# Side-chain edits to a nanobody against a SWIM-type domain protein

The target is a SWIM-type domain-containing protein from Porticoccus sp.

Target sequence: MRVVLSIQGSSDEPYEVVFEREGEVLIGSCTCRAAQFGQICKHRILLLSGDEIYLSGSDVVKVKEQLKALVEGSDLEVELGRISELSTMKTEVDRELKKCKKHMVELLNRDL

Starting nanobody, numbered sequentially along the chain: QVQLQESGGGLVQPGGSLRLSCAASGSFFWASSVGWYRQAPGKQREPVAISIIGGRTTYAEPVKGRFTISRDNAQNKVYLQMNSLKPEDTAVYYCWLLKVITEEESWGQGTQVTVSS

All structures and effects here are computed, not measured, with each outcome drawn from a comparison of predicted interfaces.

## 1. F28V+S33E

F28V+S33E is predicted to destabilize the complex severely. In the parent, the best design so far and here the starting nanobody, CDR1 residue Phe28 packs against target Gly50 and Asp51, while Ser33 hydrogen-bonds to target Ser84 and Thr88. The edits remove a ring and put a longer, charged group at a close polar contact. No reliable binding pose emerges, so either could be responsible.

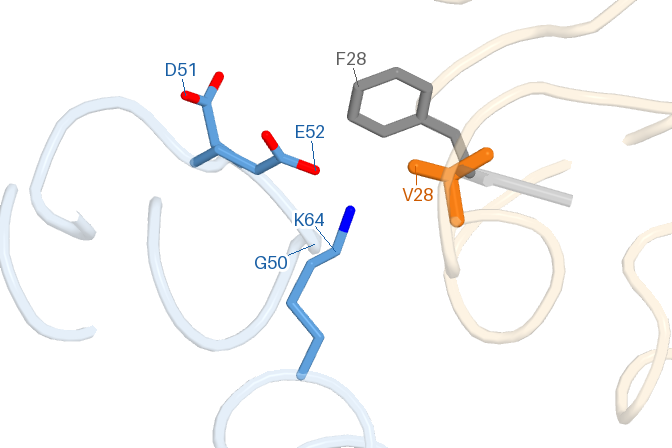
F28V near target Gly50, Asp51, Glu52 and Lys64, with the old side chain gray, the new one orange and target residues blue. These views use one predicted model apiece and draw its polar contacts as dashes; the text follows the consensus of the predictions, so the two can differ.

## 2. F28M+S33L

A large loss is also predicted for F28M+S33L. Methionine keeps binder position 28 hydrophobic but lacks a flat face, and leucine cannot form the side-chain hydrogen bonds of Ser33. The model again finds no dependable placement.

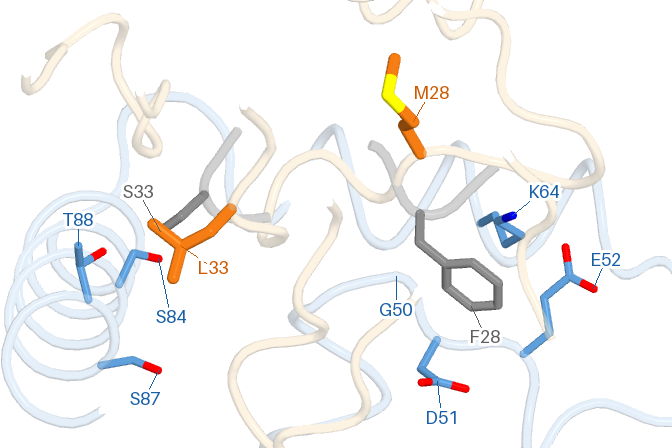
F28M+S33L with target Gly50, Asp51, Glu52, Lys64, Ser84, Ser87 and Thr88.

## 3. F28L+S33G

F28L+S33G is expected to hurt, though less than the earlier pairs. Its pose is likewise uncertain. Glycine adds no bulk at binder position 33, so the milder loss may reflect limited room beside target Ser84 and Thr88, although position 28 differs too.

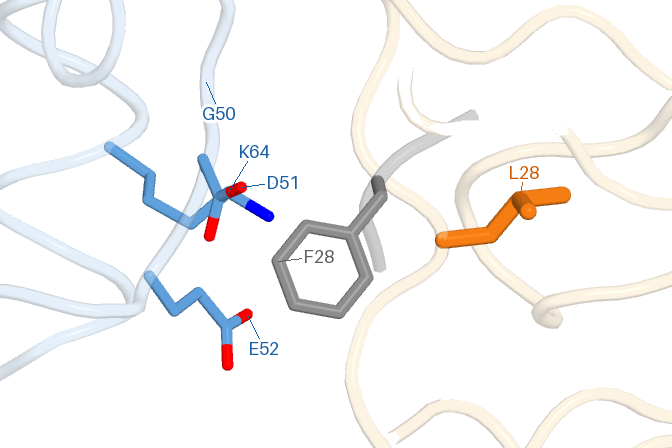
F28L beside target Gly50, Asp51, Glu52 and Lys64.

## 4. A31G+E103L

A31G+E103L is predicted to stabilize the complex. In CDR3, Glu103 gives up a salt bridge with target Lys90, but Leu103 still packs on that lysine and also reaches target Ser87. The hydrocarbon stem of a lysine can be a good partner for leucine.

In CDR1, Gly31 only grazes target Ser49, on which Ala31 rested, and binder Ile101 loses its packing there. Binder Ser33 gains a hydrogen bond to the backbone of target Ser84, and binder Lys99 meets target Asp51. The edits cannot be credited separately, and both enter the new parent.

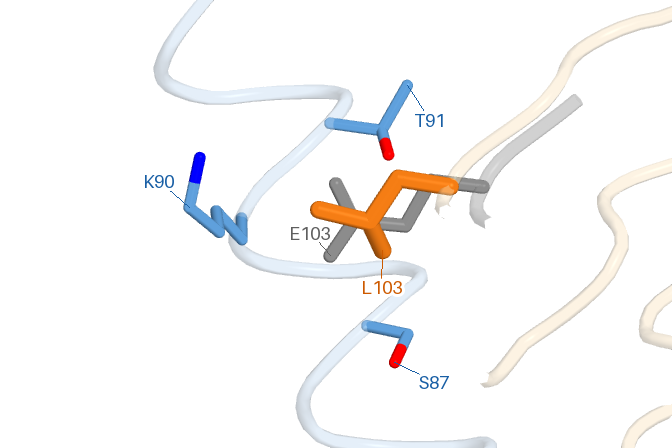
E103L with target Ser87, Lys90 and Thr91.

## 5. G26N+L98I

G26N+L98I is expected to be a much weaker binder. CDR1 position 26 scarcely reaches target Glu52 with either side chain. In CDR3, Leu98 lies against target Ser87 and Thr88, whereas Ile98 packs on Thr91 instead. Binder Ile101 regains target Ser49, but binder Lys99 loses its packing on Asp51. Isoleucine branches closer to the backbone and may fit this helix face less well, though losing a flexible glycine could also matter.

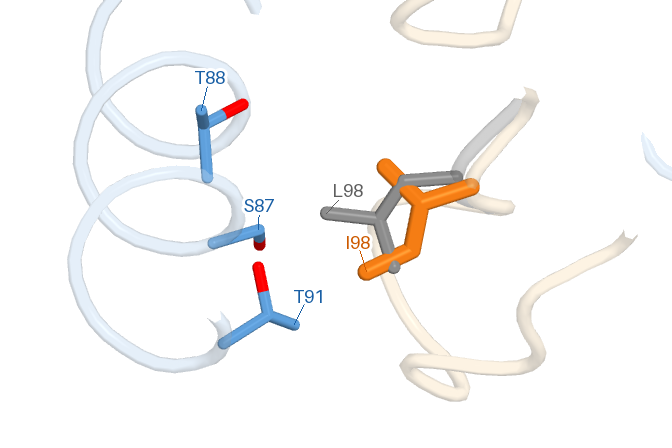
L98I against target Ser87, Thr88 and Thr91.

## 6. S33L+W96D

The prediction for S33L+W96D is a heavy loss, with no trustworthy pose. Both binder positions meet target Thr88 in the parent, Ser33 through a hydrogen bond and CDR3 Trp96 through packing. A bulky leucine and a small, charged aspartate plausibly disturb the same patch.

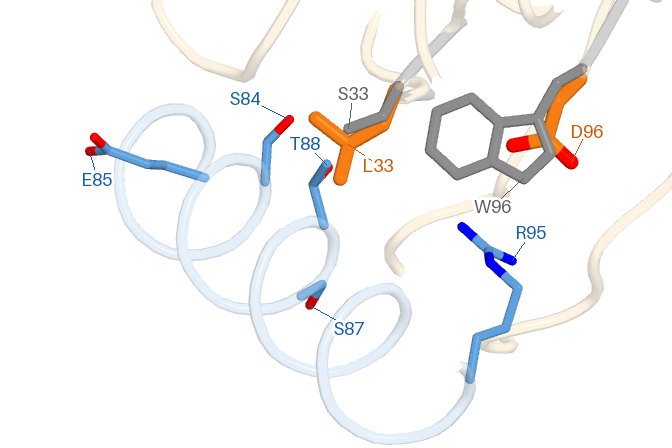
S33L+W96D laid onto the parent's pose, with target Ser84, Glu85, Ser87, Thr88 and Arg95.

## 7. W30F+L103G

W30F+L103G is predicted to be damaging. Trp30 in CDR1 spans target Gly50, Leu67, Lys68 and Val71. The smaller Phe30 keeps Gly50 and Lys68 and adds Ser49, but leaves the hydrophobic Leu67 and Val71. Binder Gly103 makes no lasting contact, and Ser33 loses its bond to the backbone of target Ser84. Reduced nonpolar packing at both edited sites is a likely explanation.

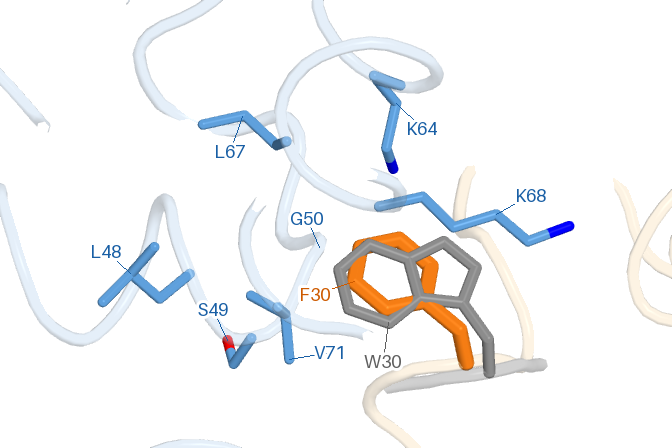
W30F among target Leu48, Ser49, Gly50, Lys64, Leu67, Lys68 and Val71.

## 8. S33G+I50L

S33G+I50L is expected to weaken binding. Binder Gly33 lacks the hydroxyl that bonded to target Ser84 and Thr88. In CDR2, Leu50 only brushes Thr88, where Ile50 packed, and Ile53 loses its backbone hydrogen bond to Ser84. Together these changes suggest a looser fit along the target helix.

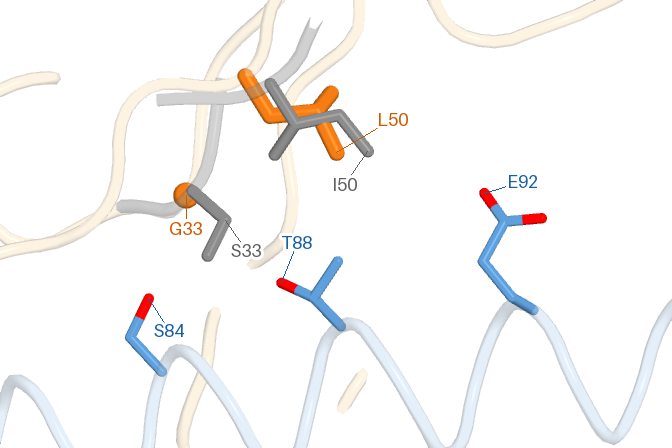
S33G+I50L with target Ser84, Thr88 and Glu92.

## 9. I53N+K99G

I53N+K99G is predicted to be highly damaging, and its placement is unresolved. In the parent, Ile53 covers target Leu80, Gly81 and Ser84, a surface probably less suited to polar asparagine. Glycine at CDR3 position 99 also removes the side chain that formed a salt bridge with target Asp51.

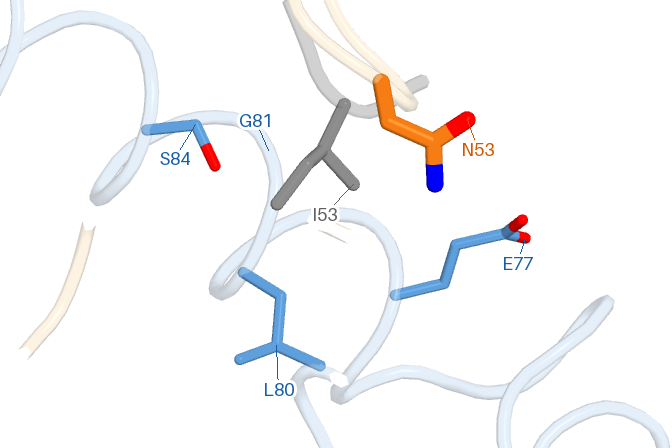
I53N near target Glu77, Leu80, Gly81 and Ser84.

## 10. I53K+L103G

I53K+L103G brings a large predicted loss. Binder Lys53 still packs on target Ser84 but loses Leu80, Gly81 and the backbone hydrogen bond, while Gly103 gives up target Ser87 and Lys90. Binder Ser33 no longer bonds to Ser84, nor framework Gln44 to target Lys99. New packing of binder Ile52 on target Thr88 and Arg56 on Glu85 does not compensate. As with asparagine, the result is consistent with a preference for a hydrophobic residue at position 53.

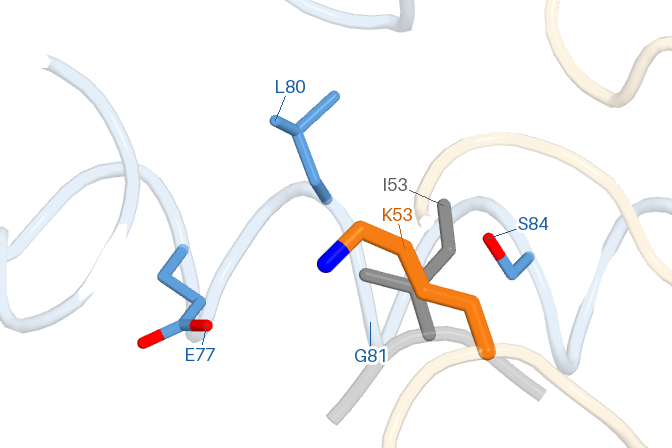
I53K near target Glu77, Leu80, Gly81 and Ser84.

## 11. S33L+L98K

S33L+L98K is expected to hurt badly. No convincing pose forms, as in each design with Leu33 so far. Binder Lys98 also introduces charge where leucine packed on target Ser87 and Thr88, but its share of the loss is unknown.

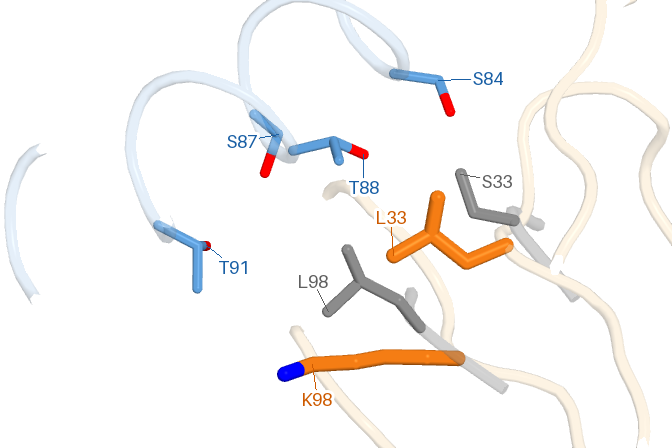
S33L+L98K with target Ser84, Ser87, Thr88 and Thr91.

## 12. W30G+I50Y

W30G+I50Y is predicted to destabilize the complex. Binder Tyr50 keeps the packing on target Thr88 and extends to Glu92, which it both packs against and hydrogen-bonds. Gly30, however, abandons the whole tryptophan patch and just skims target Ser49. The missing ring probably outweighs anything the tyrosine adds.

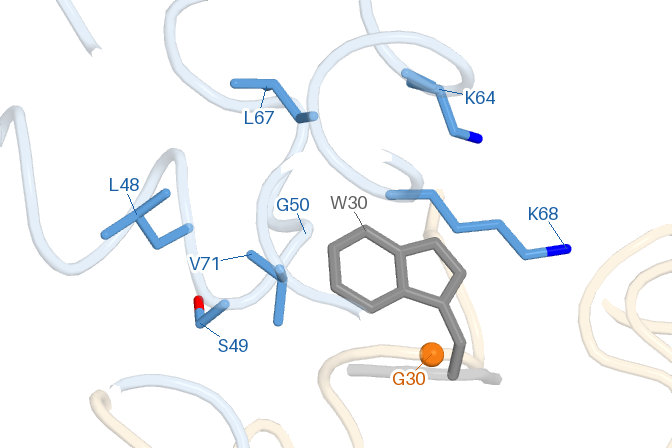
W30G among target Leu48, Ser49, Gly50, Lys64, Leu67, Lys68 and Val71.

## 13. F28N+L98T

A steep loss is predicted for F28N+L98T. In this parent, Phe28 rests on target Lys64, and Leu98 on target Ser87 and Thr88. Both become smaller and more polar, which presumably sacrifices packing, but the pose is too uncertain to show how.

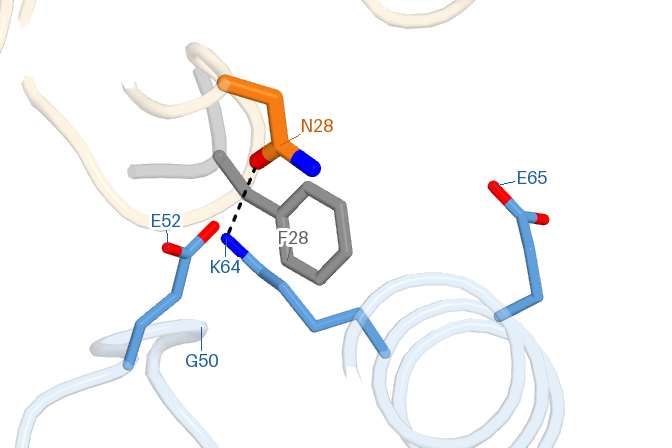
F28N with target Gly50, Glu52, Lys64 and Glu65.

## 14. S32Y+I52T

S32Y+I52T is expected to be a stronger binder. In CDR1, Ser32 had no stable contact, and Tyr32 only lightly touches target Gly50, Asp51, Glu52 and Lys64. In CDR2, Thr52 packs on target Ser84 and Glu85 as isoleucine did.

These contacts explain little, but the backbones of binder Phe28 and Trp30 now hydrogen-bond to target Lys64, suggesting that CDR1 settles differently. Binder Ile101 regains target Ser49. Lost are the Ser33 bond to the backbone of target Ser84 and the packing of binder Lys99 on Asp51 and Val100 on Ile83. Both edits carry forward.

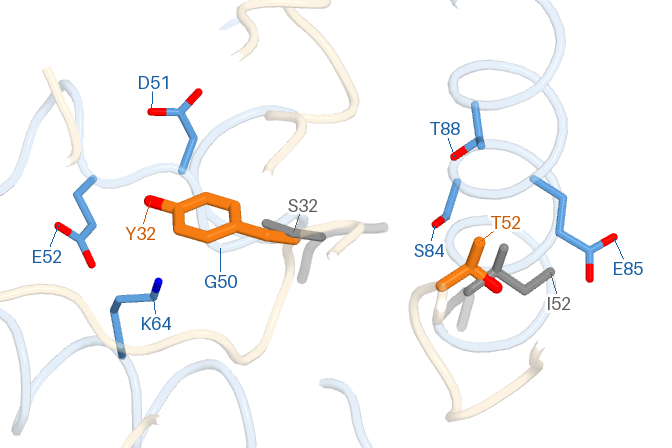
S32Y+I52T with target Gly50, Asp51, Glu52, Lys64, Ser84, Glu85 and Thr88.

## 15. F28P+L103D

F28P+L103D is predicted to destabilize the complex sharply. Binder Phe28 packed on target Lys64 and Glu65 and made backbone hydrogen bonds to Glu52 and Lys64. Proline, which has no backbone NH, keeps only the bond to Lys64. Binder Trp30 loses its own bond to Lys64, and Ser33 its bond to target Thr88. Asp103 trades leucine's packing for a hydrogen bond to target Ser87 and a salt bridge with Lys90, yet these polar contacts do not rescue the design.

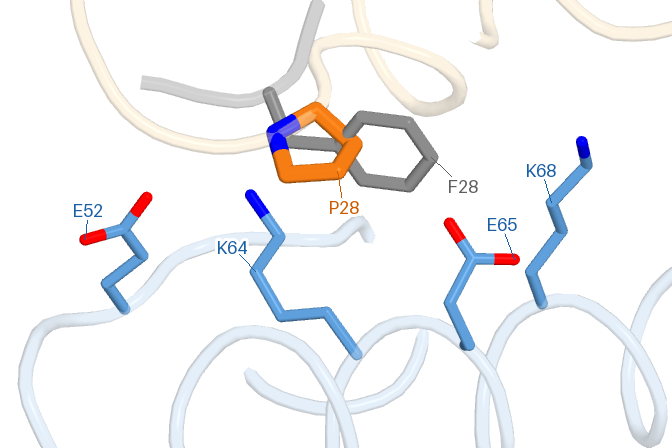
F28P with target Glu52, Lys64, Glu65 and Lys68.

## 16. F28Y+S33A

F28Y+S33A is predicted to be advantageous. Binder Tyr28 preserves the packing and backbone bonds of phenylalanine and adds a hydrogen bond to target Glu65, as its hydroxyl allows. Nearby, Trp30 now packs on target Lys64, and Tyr32 packs against and hydrogen-bonds to target Glu52.

Binder Ala33 forfeits the serine's hydrogen bonds and hardly reaches target Thr88. Thr52 loses its packing on target Glu85, and Ile53 lets go of Ser84. The closer fit of CDR1 may outweigh these losses, though neither edit is tested alone. Both are kept.

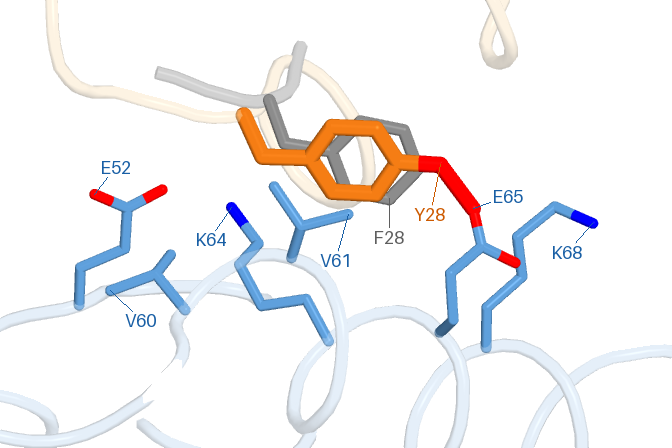
F28Y with target Glu52, Val60, Val61, Lys64, Glu65 and Lys68.

## What the target favors

Design 16 is the best overall. It carries F28Y+A31G+S32Y+S33A+I52T+E103L, has a confidently modelled interface and is predicted to bind far more strongly than the starting nanobody.

Final sequence: QVQLQESGGGLVQPGGSLRLSCAASGSYFWGYAVGWYRQAPGKQREPVAISTIGGRTTYAEPVKGRFTISRDNAQNKVYLQMNSLKPEDTAVYYCWLLKVITLEESWGQGTQVTVSS

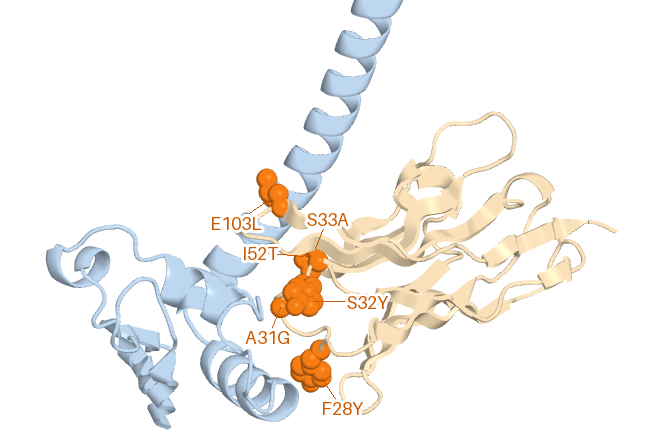
The final complex, with the target pale blue, the binder pale orange and side chains that differ from the start as orange spheres.

Because the edits come in pairs, preferences at single positions remain inferences. In CDR1, the predictions favor aromatic residues: Tyr28 against target Lys64 and Glu65, Trp30 over Leu67, Lys68 and Val71, and Tyr32 beside Glu52. Binder position 33 appears to need a small side chain, serine or alanine, and its hydroxyl is dispensable in the final setting.

Along the target helix from Leu80 to Arg95, they favor hydrophobic binder residues: Ile53 on Leu80, Ile50 and Trp96 on Thr88, Leu98 on Ser87 and Thr91, and Leu103 against Lys90, with the smaller Thr52 accepted at Ser84. Several contacts persist without being tested by an edit. Binder Ile101 packs on target Ile45 and Leu46, the Val100 backbone bonds to Ser87, Arg56 pairs with Glu85, Tyr37 and Glu105 meet Arg95, and Gln44 bonds to target Lys99.

The predictions disfavor designs that remove the ring at binder position 28, shrink Trp30 or Leu103, place glycine or a larger residue at 33, make 53 or 96 strongly polar, or replace Leu98, even with its isomer isoleucine.